The target is an HTH cro/C1-type domain-containing protein from Chloroflexota.

Target sequence: MTIGTNLTYEQLVTDYPPRPIMSKEQFWQTQARIDNLIDKEFLSADEEDYLDALGMMIATYEAQHEPDIALRGVALIRTLMAENNLRQRDLVKSVFKTDSIASTVLNGKRRLTVEHINQLARYFMIPHEYFFELAS

Starting minibinder sequence: MSRREVHREAREVRREGEFYGVRVPYGELLDAVVEAVRRGAESVRASVRALLRPYMRPALAEVRR

Computed backbone of the complex, before any changes:
Amino acid sequence: MTIGTNLTYEQLVTDYPPRPIMSKEQFWQTQARIDNLIDKEFLSADEEDYLDALGMMIATYEAQHEPDIALRGVALIRTLMAENNLRQRDLVKSVFKTDSIASTVLNGKRRLTVEHINQLARYFMIPHEYFFELAS
Amino acid sequence: MSRREVHREAREVRREGEFYGVRVPYGELLDAVVEAVRRGAESVRASVRALLRPYMRPALAEVRR
């Protein structure tokens, strides 16, 4: 099941050296390299060392960039829509009933009702507590 | 568990957290996976997922009625 190439640590570094991450683009490039390694069925010891080196670069970057405030309510809904390639219309049938209500809720002009939250929890199969908003 | 599998577990829990708008640093997730394996935890995934709970607690506390 081997991919057929077992690069040494030095060859891996020459191809894409683990470097301190200084930009979002570099972060995504490093993450993509990690993902490619994780998705292989087998890694040599050198590949495992290289994976760890890349992971350390990600960890260092994130230690310098504190996590943002947790997504809540409408922000969570928009994130779920984007990740599932859903449009506003896709939620009208199941949750909001009309485009007007969906638009005003998603733009923050109207609050989610308990019924909306119940429908969203069912639609996304997520506990409804995650659709409540933080007041602060 | 191989080092590849350690990173895979950390990635999956990180992606779960990001889905909820929570980002636990990758290094903390890696450490948690290693520790759960060392302890012989019945579920490595569940043990690591527990790191998400403190970040999600403010949202849950607000919506309690």
């Amino acid at each position: 099941m081997t991919i057929g190439t077992n690069l040494t640590y030095e060859q891996l570094v020459t191809d894409y050296p683990p470097r301190p991450i200084m930009s979002k683009e570099q972060f995504w490039q490093t993450q993509a390299r990690i993902d490619n390694l994780i998705d292989k069925e087998f890694l040599s010891a050198d590949e495992e060392d290289y994976l760890d080196a890349l992971g350390m670069m990600i960890a260092t970057y994130e230690a310098q960039h504190e996590p943002d405030i947790a997504l809540r309510g409408v922000a969570l809904i928009r994130t779920l829509m984007a990740e599932n390639n859903l449009r506003q219309r896709d939620l009208v049938k199941s949750v909001f009933k009309t485009d007007s209500i969906a638009s005003t809720v998603l733009n923050g002009k109207r609050r989610l009702t308990v019924e909306h939250i119940n429908q969203l929890a069912r639609y996304f199969m997520i506990p409804h507590e995650y659709f409540f908003e933080l007041a602060s | 568990m191989s080092r590849r599998e350690v990173h895979r577990e950390a990635r999956e829990v990180r992606r779960e957290g990001e889905f909820y708008g929570v980002r636990v640093p990758y290094g903390e997730l890696l450490d948690a996976v290693v520790e759960a394996v060392r302890r012989g935890a019945e579920s490595v995934r569940a043990s690591v997922r527990a790191l998400l709970r403190p970040y999600m607690r403010p949202a849950l506390a607000e919506v309690r009625r």

All structures and binding effects described here are computed, not measured.

The first variant combines R4E, R11A and V24E. Binder R4 hydrogen-bonds to the backbone of target I38 and K40, R11 forms salt bridges with target D35 and D39, and V24 has no stable contact. Predicted binding is greatly reduced, and no reliable complex emerges. Removing two arginines and adding two glutamates probably suits this acidic surface poorly, though the mutations cannot be judged separately.

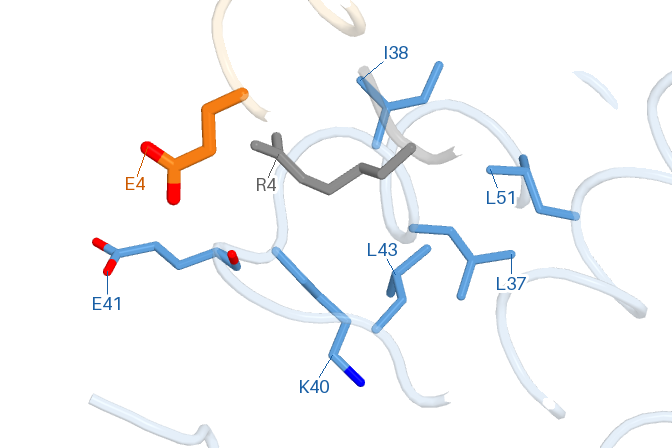
R4E laid onto the earlier pose near target I38, K40 and L43, with the old side chain gray, the new one orange and target residues blue. These views use one predicted model apiece and draw its polar contacts as dashes; a bond that most other predictions lack is treated as absent in the text.

V22I, V34R and V63I replace three binder valines, none of which holds a steady contact with the target. Predicted binding is improved, and this variant becomes the parent sequence. I22 rests against target L71, R34 pairs with target D52, and I63 meets target L76, I126 and Y130. Binder G21 also gains a backbone hydrogen bond to target A70. Added hydrophobic contact and a matched charge could both contribute.

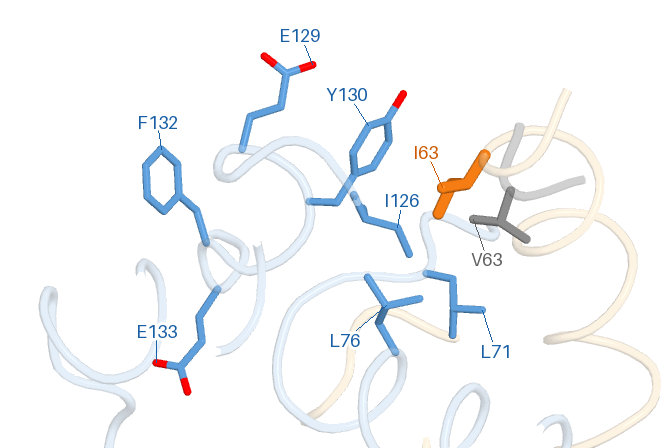
V63I with target L71, L76, I126 and Y130.

H7Y changes a binder histidine that lies against target I38 and L51 and hydrogen-bonds to target D52. The mutation leaves predicted binding essentially unchanged, so it is not kept. Tyrosine preserves these contacts and reaches target G55. Binder R8 gains a salt bridge to target D39 while R15 loses its own to target D35, so gains and losses may cancel.

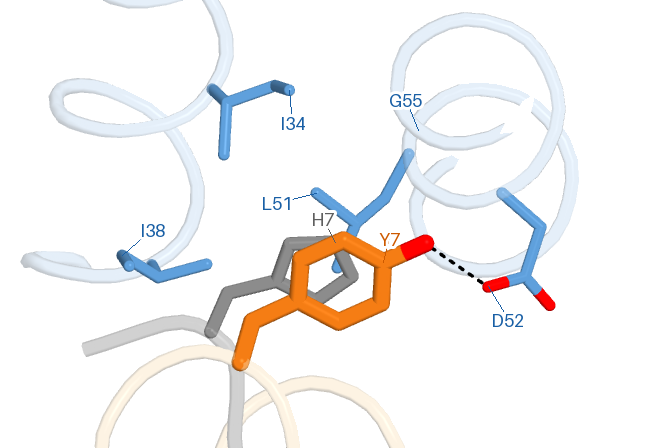
H7Y with target I38, L51, D52 and G55.

R4I, R8F and F19E come together. In the parent sequence, R4 contacts target L43 and the backbone of I38 and K40, R8 touches target I38, and F19 touches target G108. The result is greatly reduced predicted binding, with no dependable placement of the binder. Once again the binder's first helix becomes much less positive, which may disfavor its approach to the target's acidic residues.

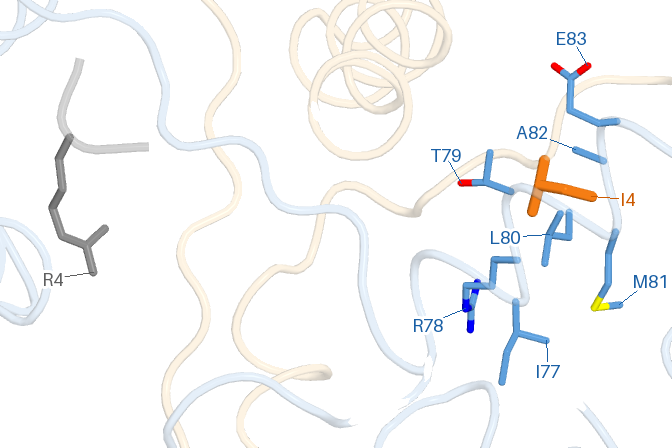
R4I laid onto the earlier pose, with target R78, T79, A82 and E83.

P54R alters a proline in the binder's third helix that has no regular target contact. Predicted binding is improved, and the parent sequence takes on R54. The arginine makes no lasting contact either, but binder F19 and Y20 now lie against target R78. The effect is presumably indirect: proline lacks the backbone NH used in helical hydrogen bonding, and replacing it may let the helix settle differently.

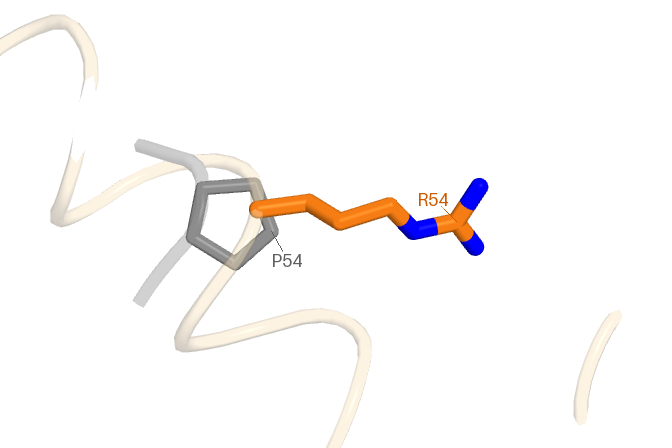
P54R, with no target residue close enough to be drawn.

The next variant carries R4P, A59P and R64Q. Binder R4 hydrogen-bonds to the backbone of target I38, K40 and E41, A59 touches target L71, and R64 only grazes the target. Predicted binding is reduced. The binder shifts, P4 lies against target L43, E48 and L51 without the arginine's hydrogen bonds, and P59 leaves target L71. Q64 gains a hydrogen bond to target E83, but two prolines in contact helices may cost more than it returns.

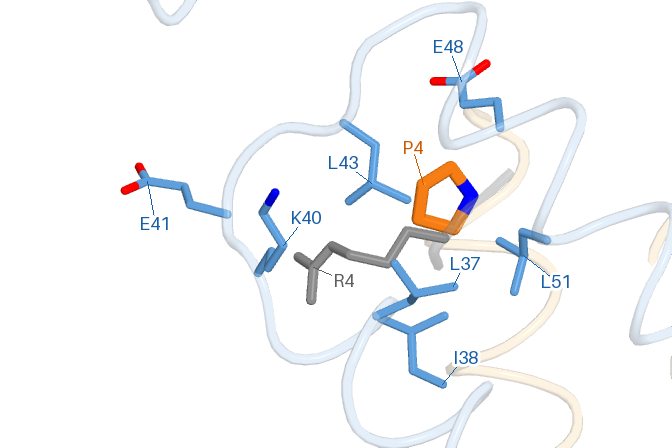
R4P with target I38, L43, E48 and L51.

I22V, R54E and I63V shorten two binder side chains and reverse a charge. I22 touches target I69 and L71, I63 touches target L71, I126 and Y130, and R54 has no steady partner. Overall, predicted binding is about unchanged, and the parent sequence stays. V22 retains target I69, V63 reaches target L76, I126 and Y130, and E54 stays clear of the interface. This suggests that the earlier gain at position 54 owes more to losing proline than to adding positive charge.

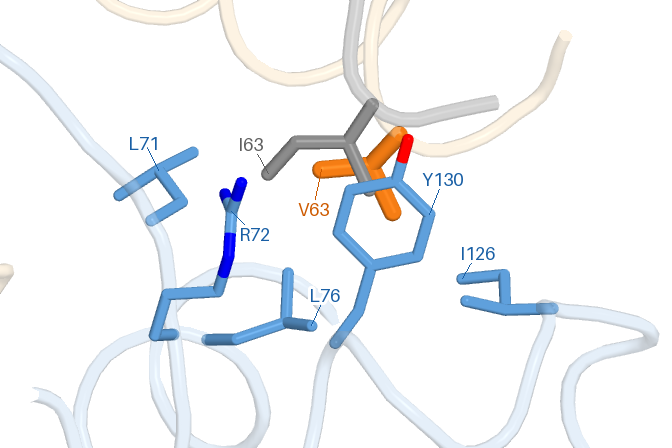
I63V with target L71, L76, I126 and Y130.

R11A, I22R and A59W affect all three parts of the contact surface. Binder R11 bridges to target D35 and D39, I22 touches target I69 and L71, and A59 touches target L71. Here predicted binding is greatly reduced. W59 spreads over target L71, L76 and Y130, but A11 has no salt bridges and R22 scarcely reaches target L71. The lost charge pairs and a charged group beside a hydrophobic patch are plausible causes, and the bulky tryptophan may also interfere.

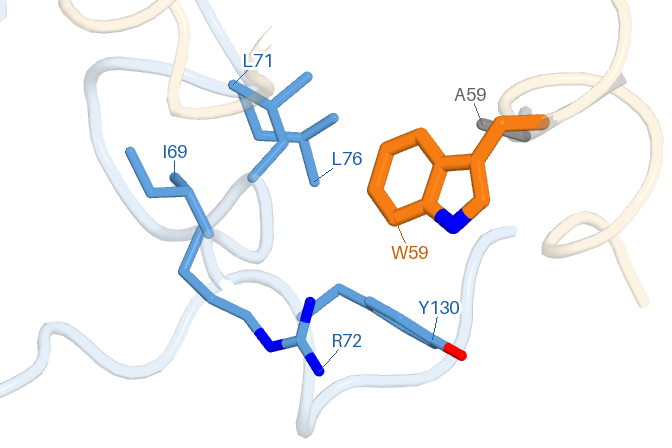
A59W with target L71, L76 and Y130.

H7Y is tested again, now with R54 present, at the histidine that contacts target I38, L51 and D52. Predicted binding remains effectively unchanged, and H7 is retained. As before, tyrosine adds target G55 and binder R8 pairs with target D39, while binder R3 loses a backbone hydrogen bond to target E48. The two rings seem to serve about equally well in this background.

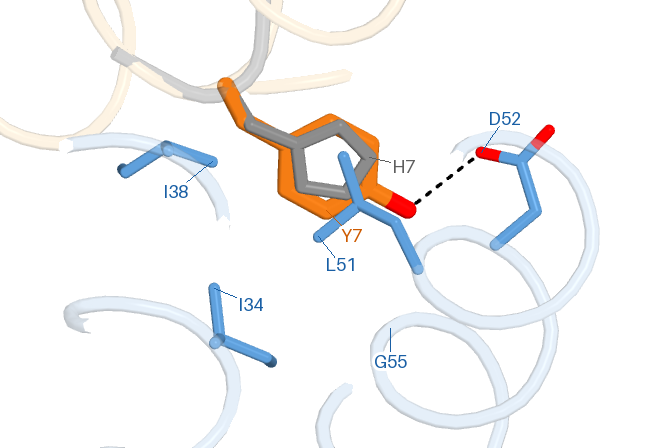
H7Y beside target I38, L51, D52 and G55.

Another variant combines R3S, R4L and Y55M. Binder R3 forms salt bridges with target E48, D49 and D52, R4 hydrogen-bonds to the target backbone around K40, and Y55 touches target P67. This leaves predicted binding roughly unchanged, and the variant is set aside. S3 hydrogen-bonds to target D52, L4 lies against target I38, F42 and L43, and M55 adds target I69. Binder R8 takes over the backbone hydrogen bonds to target I38 and K40, which may explain why both arginines can be spared.

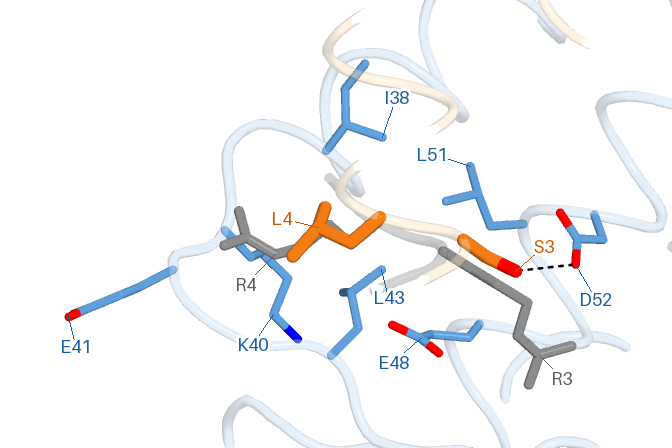
R4L and R3S with target I38, L43, E48 and D52.

H7Y is next joined by F19W and I63V. Binder H7 contacts target I38, L51 and D52, F19 contacts target R78, and I63 touches target L71, I126 and Y130. Predicted binding is close to unchanged, so the parent sequence stands. Y7 again adds target G55, W19 keeps target R78 and adds N107, and V63 trades target L71 for L76. Each replacement preserves the general character of its side chain, probably explaining the tolerance.

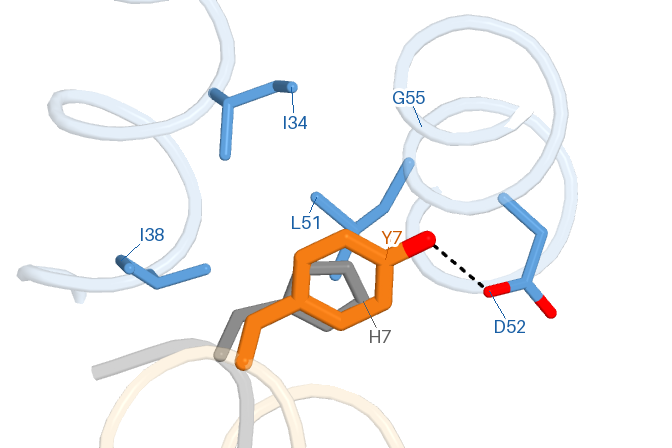
H7Y with target I34, I38, L51 and D52.

M56Q, R57F and L60F all fall in the binder's third helix. M56 touches target T79, R57 forms a salt bridge with target E83, and L60 sits among target L71, T79, L80 and E83. With these mutations, predicted binding is reduced. The binder moves, none of the new residues holds a contact, and binder F19 and Y20 no longer rest on target R78. Phenylalanine may be too bulky for the leucine's place, though the lost methionine and salt bridge could matter as much.

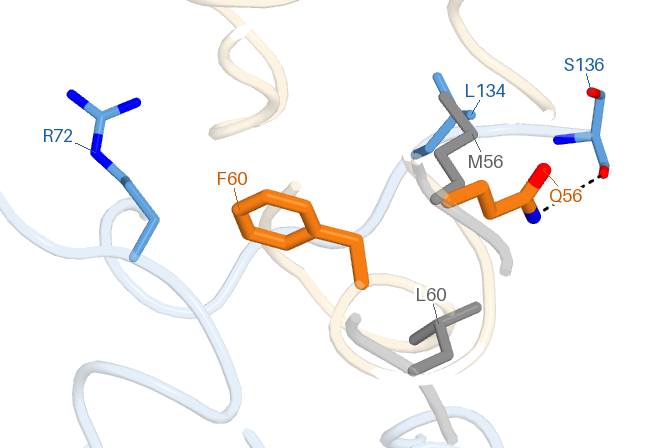
L60F and M56Q, with the old binder laid onto the new pose and target R72, L134 and S136 drawn.

S2T, F19E and Y26F are tried together. Binder S2 brushes target E48, F19 lies against target R78, and Y26 touches target I34 and I58 and makes a backbone hydrogen bond with target E62. Predicted binding is greatly reduced. T2 changes little, F26 loses target I34, E19 hardly reaches target R78, and binder H7 loses its hydrogen bond to target D52. Glutamate could in principle pair with arginine, but no salt bridge appears, suggesting that position 19 benefits more from a broad ring.

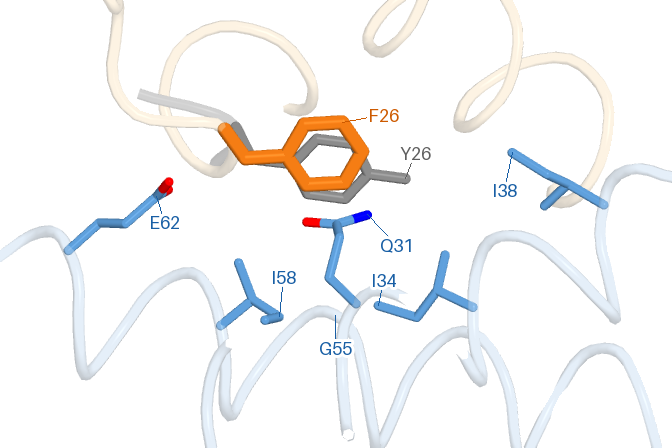
Y26F with target I34, I58 and E62.

H7Y now comes with Y26L and P58E. Binder H7 contacts target I38, L51 and D52, Y26 contacts target I34, I58 and E62, and P58 has no consistent partner. Predicted binding is greatly improved, and all three mutations enter the parent sequence. Y7 adds target G55, L26 keeps target I58 and E62, and E58 makes no steady contact. The contacts do not explain so large a gain. H7Y alone is neutral in earlier backgrounds, so the smaller residue at 26, removal of another helical proline, or their combination with Y7 may be responsible.

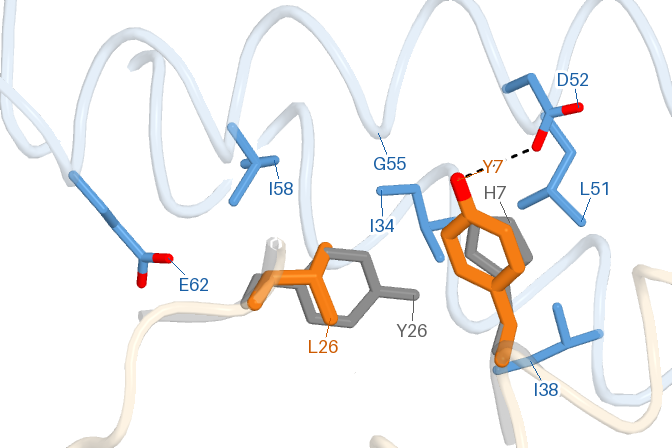
H7Y and Y26L with target I38, L51, D52, I58 and E62.

The following variant has F19M, Y20F and R64F. Binder F19 contacts target R78, Y20 lies along target R78, T79 and A82 with a hydrogen bond to T79, and R64 hydrogen-bonds to the backbone of target F124. The combination gives reduced predicted binding. M19 makes only a glancing contact with target R78, F20 keeps its packing without the hydrogen bond, and F64 touches target L80 and I126. The added hydrophobic surface apparently fails to replace the lost ring contact and hydrogen bonds.

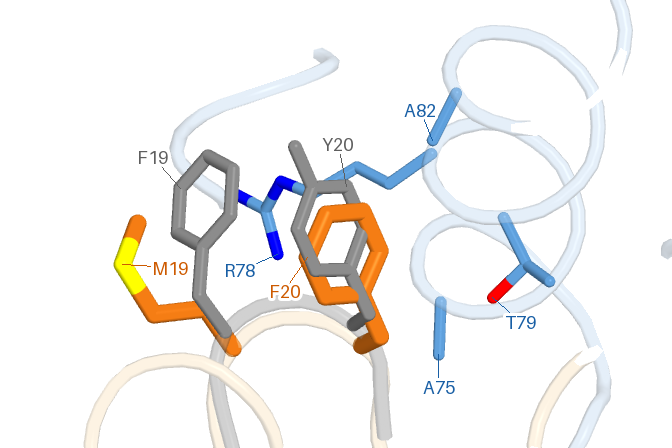
Y20F and F19M with target R78, T79 and A82.

Y20F is also combined with G21Y and R34A. Binder Y20 contacts target R78, T79 and A82, G21 makes a backbone-to-backbone hydrogen bond with target L71, and R34 now only skims target D52. Predicted binding is greatly reduced, and the complex cannot be modelled with confidence. Glycine allows turns that other residues adopt poorly, so tyrosine may distort or crowd this binder loop, although G21Y is not tested alone.

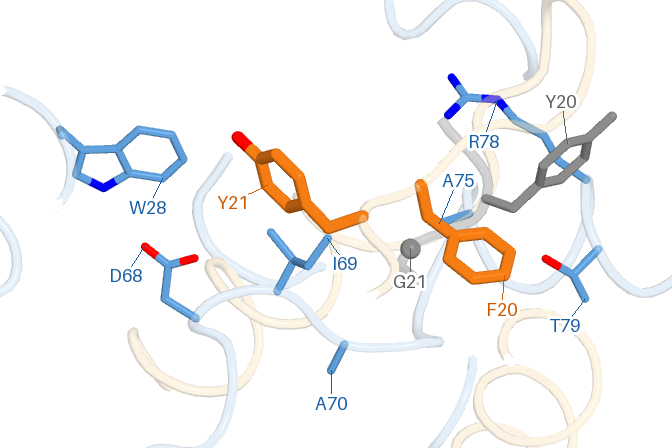
G21Y and Y20F laid onto the earlier pose, near target I69, A70, R78 and T79.

Y7H, Y20L and I22V each make a binder side chain smaller. Y7 contacts target I38, L51, D52 and G55, Y20 contacts target R78, T79 and A82, and I22 touches target L71. Predicted binding ends up reduced. H7 loses target G55, L20 keeps only target R78, and V22 is barely in contact. Since histidine at 7 and valine at 22 are tolerated earlier, Y20L is the likeliest cause, though the background has changed.

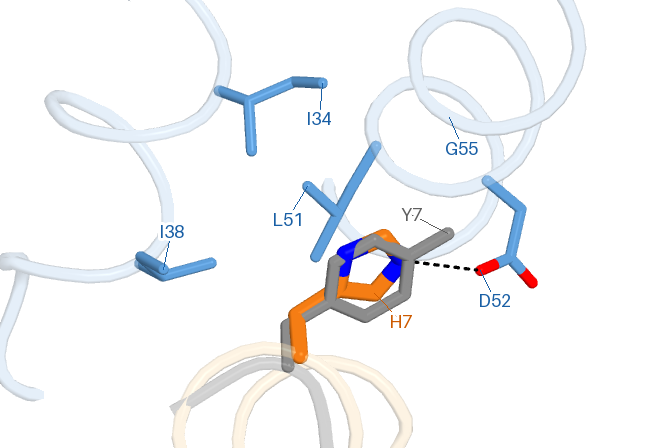
Y7H with target I38, L51, D52 and G55.

Y7Q alone replaces the binder tyrosine that lies against target I38, L51 and G55 and hydrogen-bonds to target D52. Predicted binding is greatly reduced. Glutamine still touches target I38 and L51 but loses G55 and the bond to D52, and binder R8 loses its salt bridge to target D39. Histidine and tyrosine both hold a polar group on a rigid ring, which likely combines packing and hydrogen bonding better than a flexible amide can.

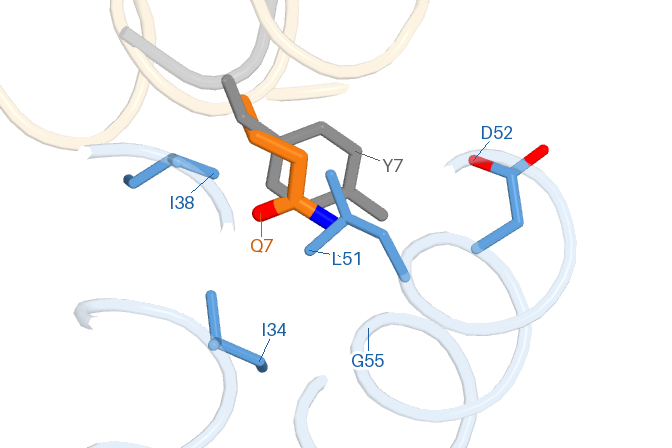
Y7Q with target I38, L51, D52 and G55.

The best design overall carries H7Y, V22I, Y26L, V34R, P54R, P58E and V63I. Its interface is modelled with confidence, and its predicted binding is greatly improved over the starting design.

Final sequence: MSRREVYREAREVRREGEFYGIRVPLGELLDAVREAVRRGAESVRASVRALLRRYMREALAEIRR

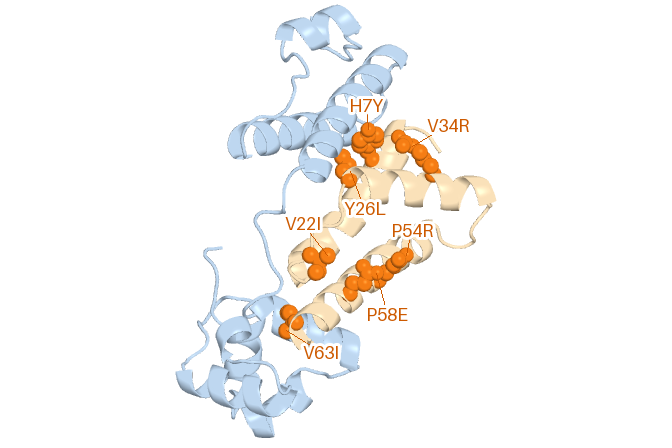
The whole final complex, with the target pale blue, the binder pale orange and side chains that differ from the start as orange spheres.

The predictions favor a positively charged first helix facing the target's acidic residues, with binder R8 and R11 at target D35 and D39, R14 at target E62, and R3 at target E48, D49 and D52. Both variants lacking R11 fare much worse, although they carry other mutations, whereas R3 and R4 can give way to serine and leucine. The clearest preference is at binder position 7: a ring, tyrosine or histidine, that covers target I38 and L51 and hydrogen-bonds to target D52.

Further along, the predictions favor an aromatic residue at binder 19 against target R78, tyrosine at 20 against target T79, and glycine at 21, with leucine at 26 on target I58. Moderately sized hydrophobic residues at binder 22, 56, 60 and 63 suit the target surface formed by L71, T79, L80, I126 and Y130. Binder positions 54 and 58 make no steady contact and appear better without proline. Most of these preferences rest on combined mutations. With that limit, the predictions argue against glutamine at 7, glutamate at 4 or 19, arginine at 22, large rings at 21, 59 or 60, and new prolines in the contact helices.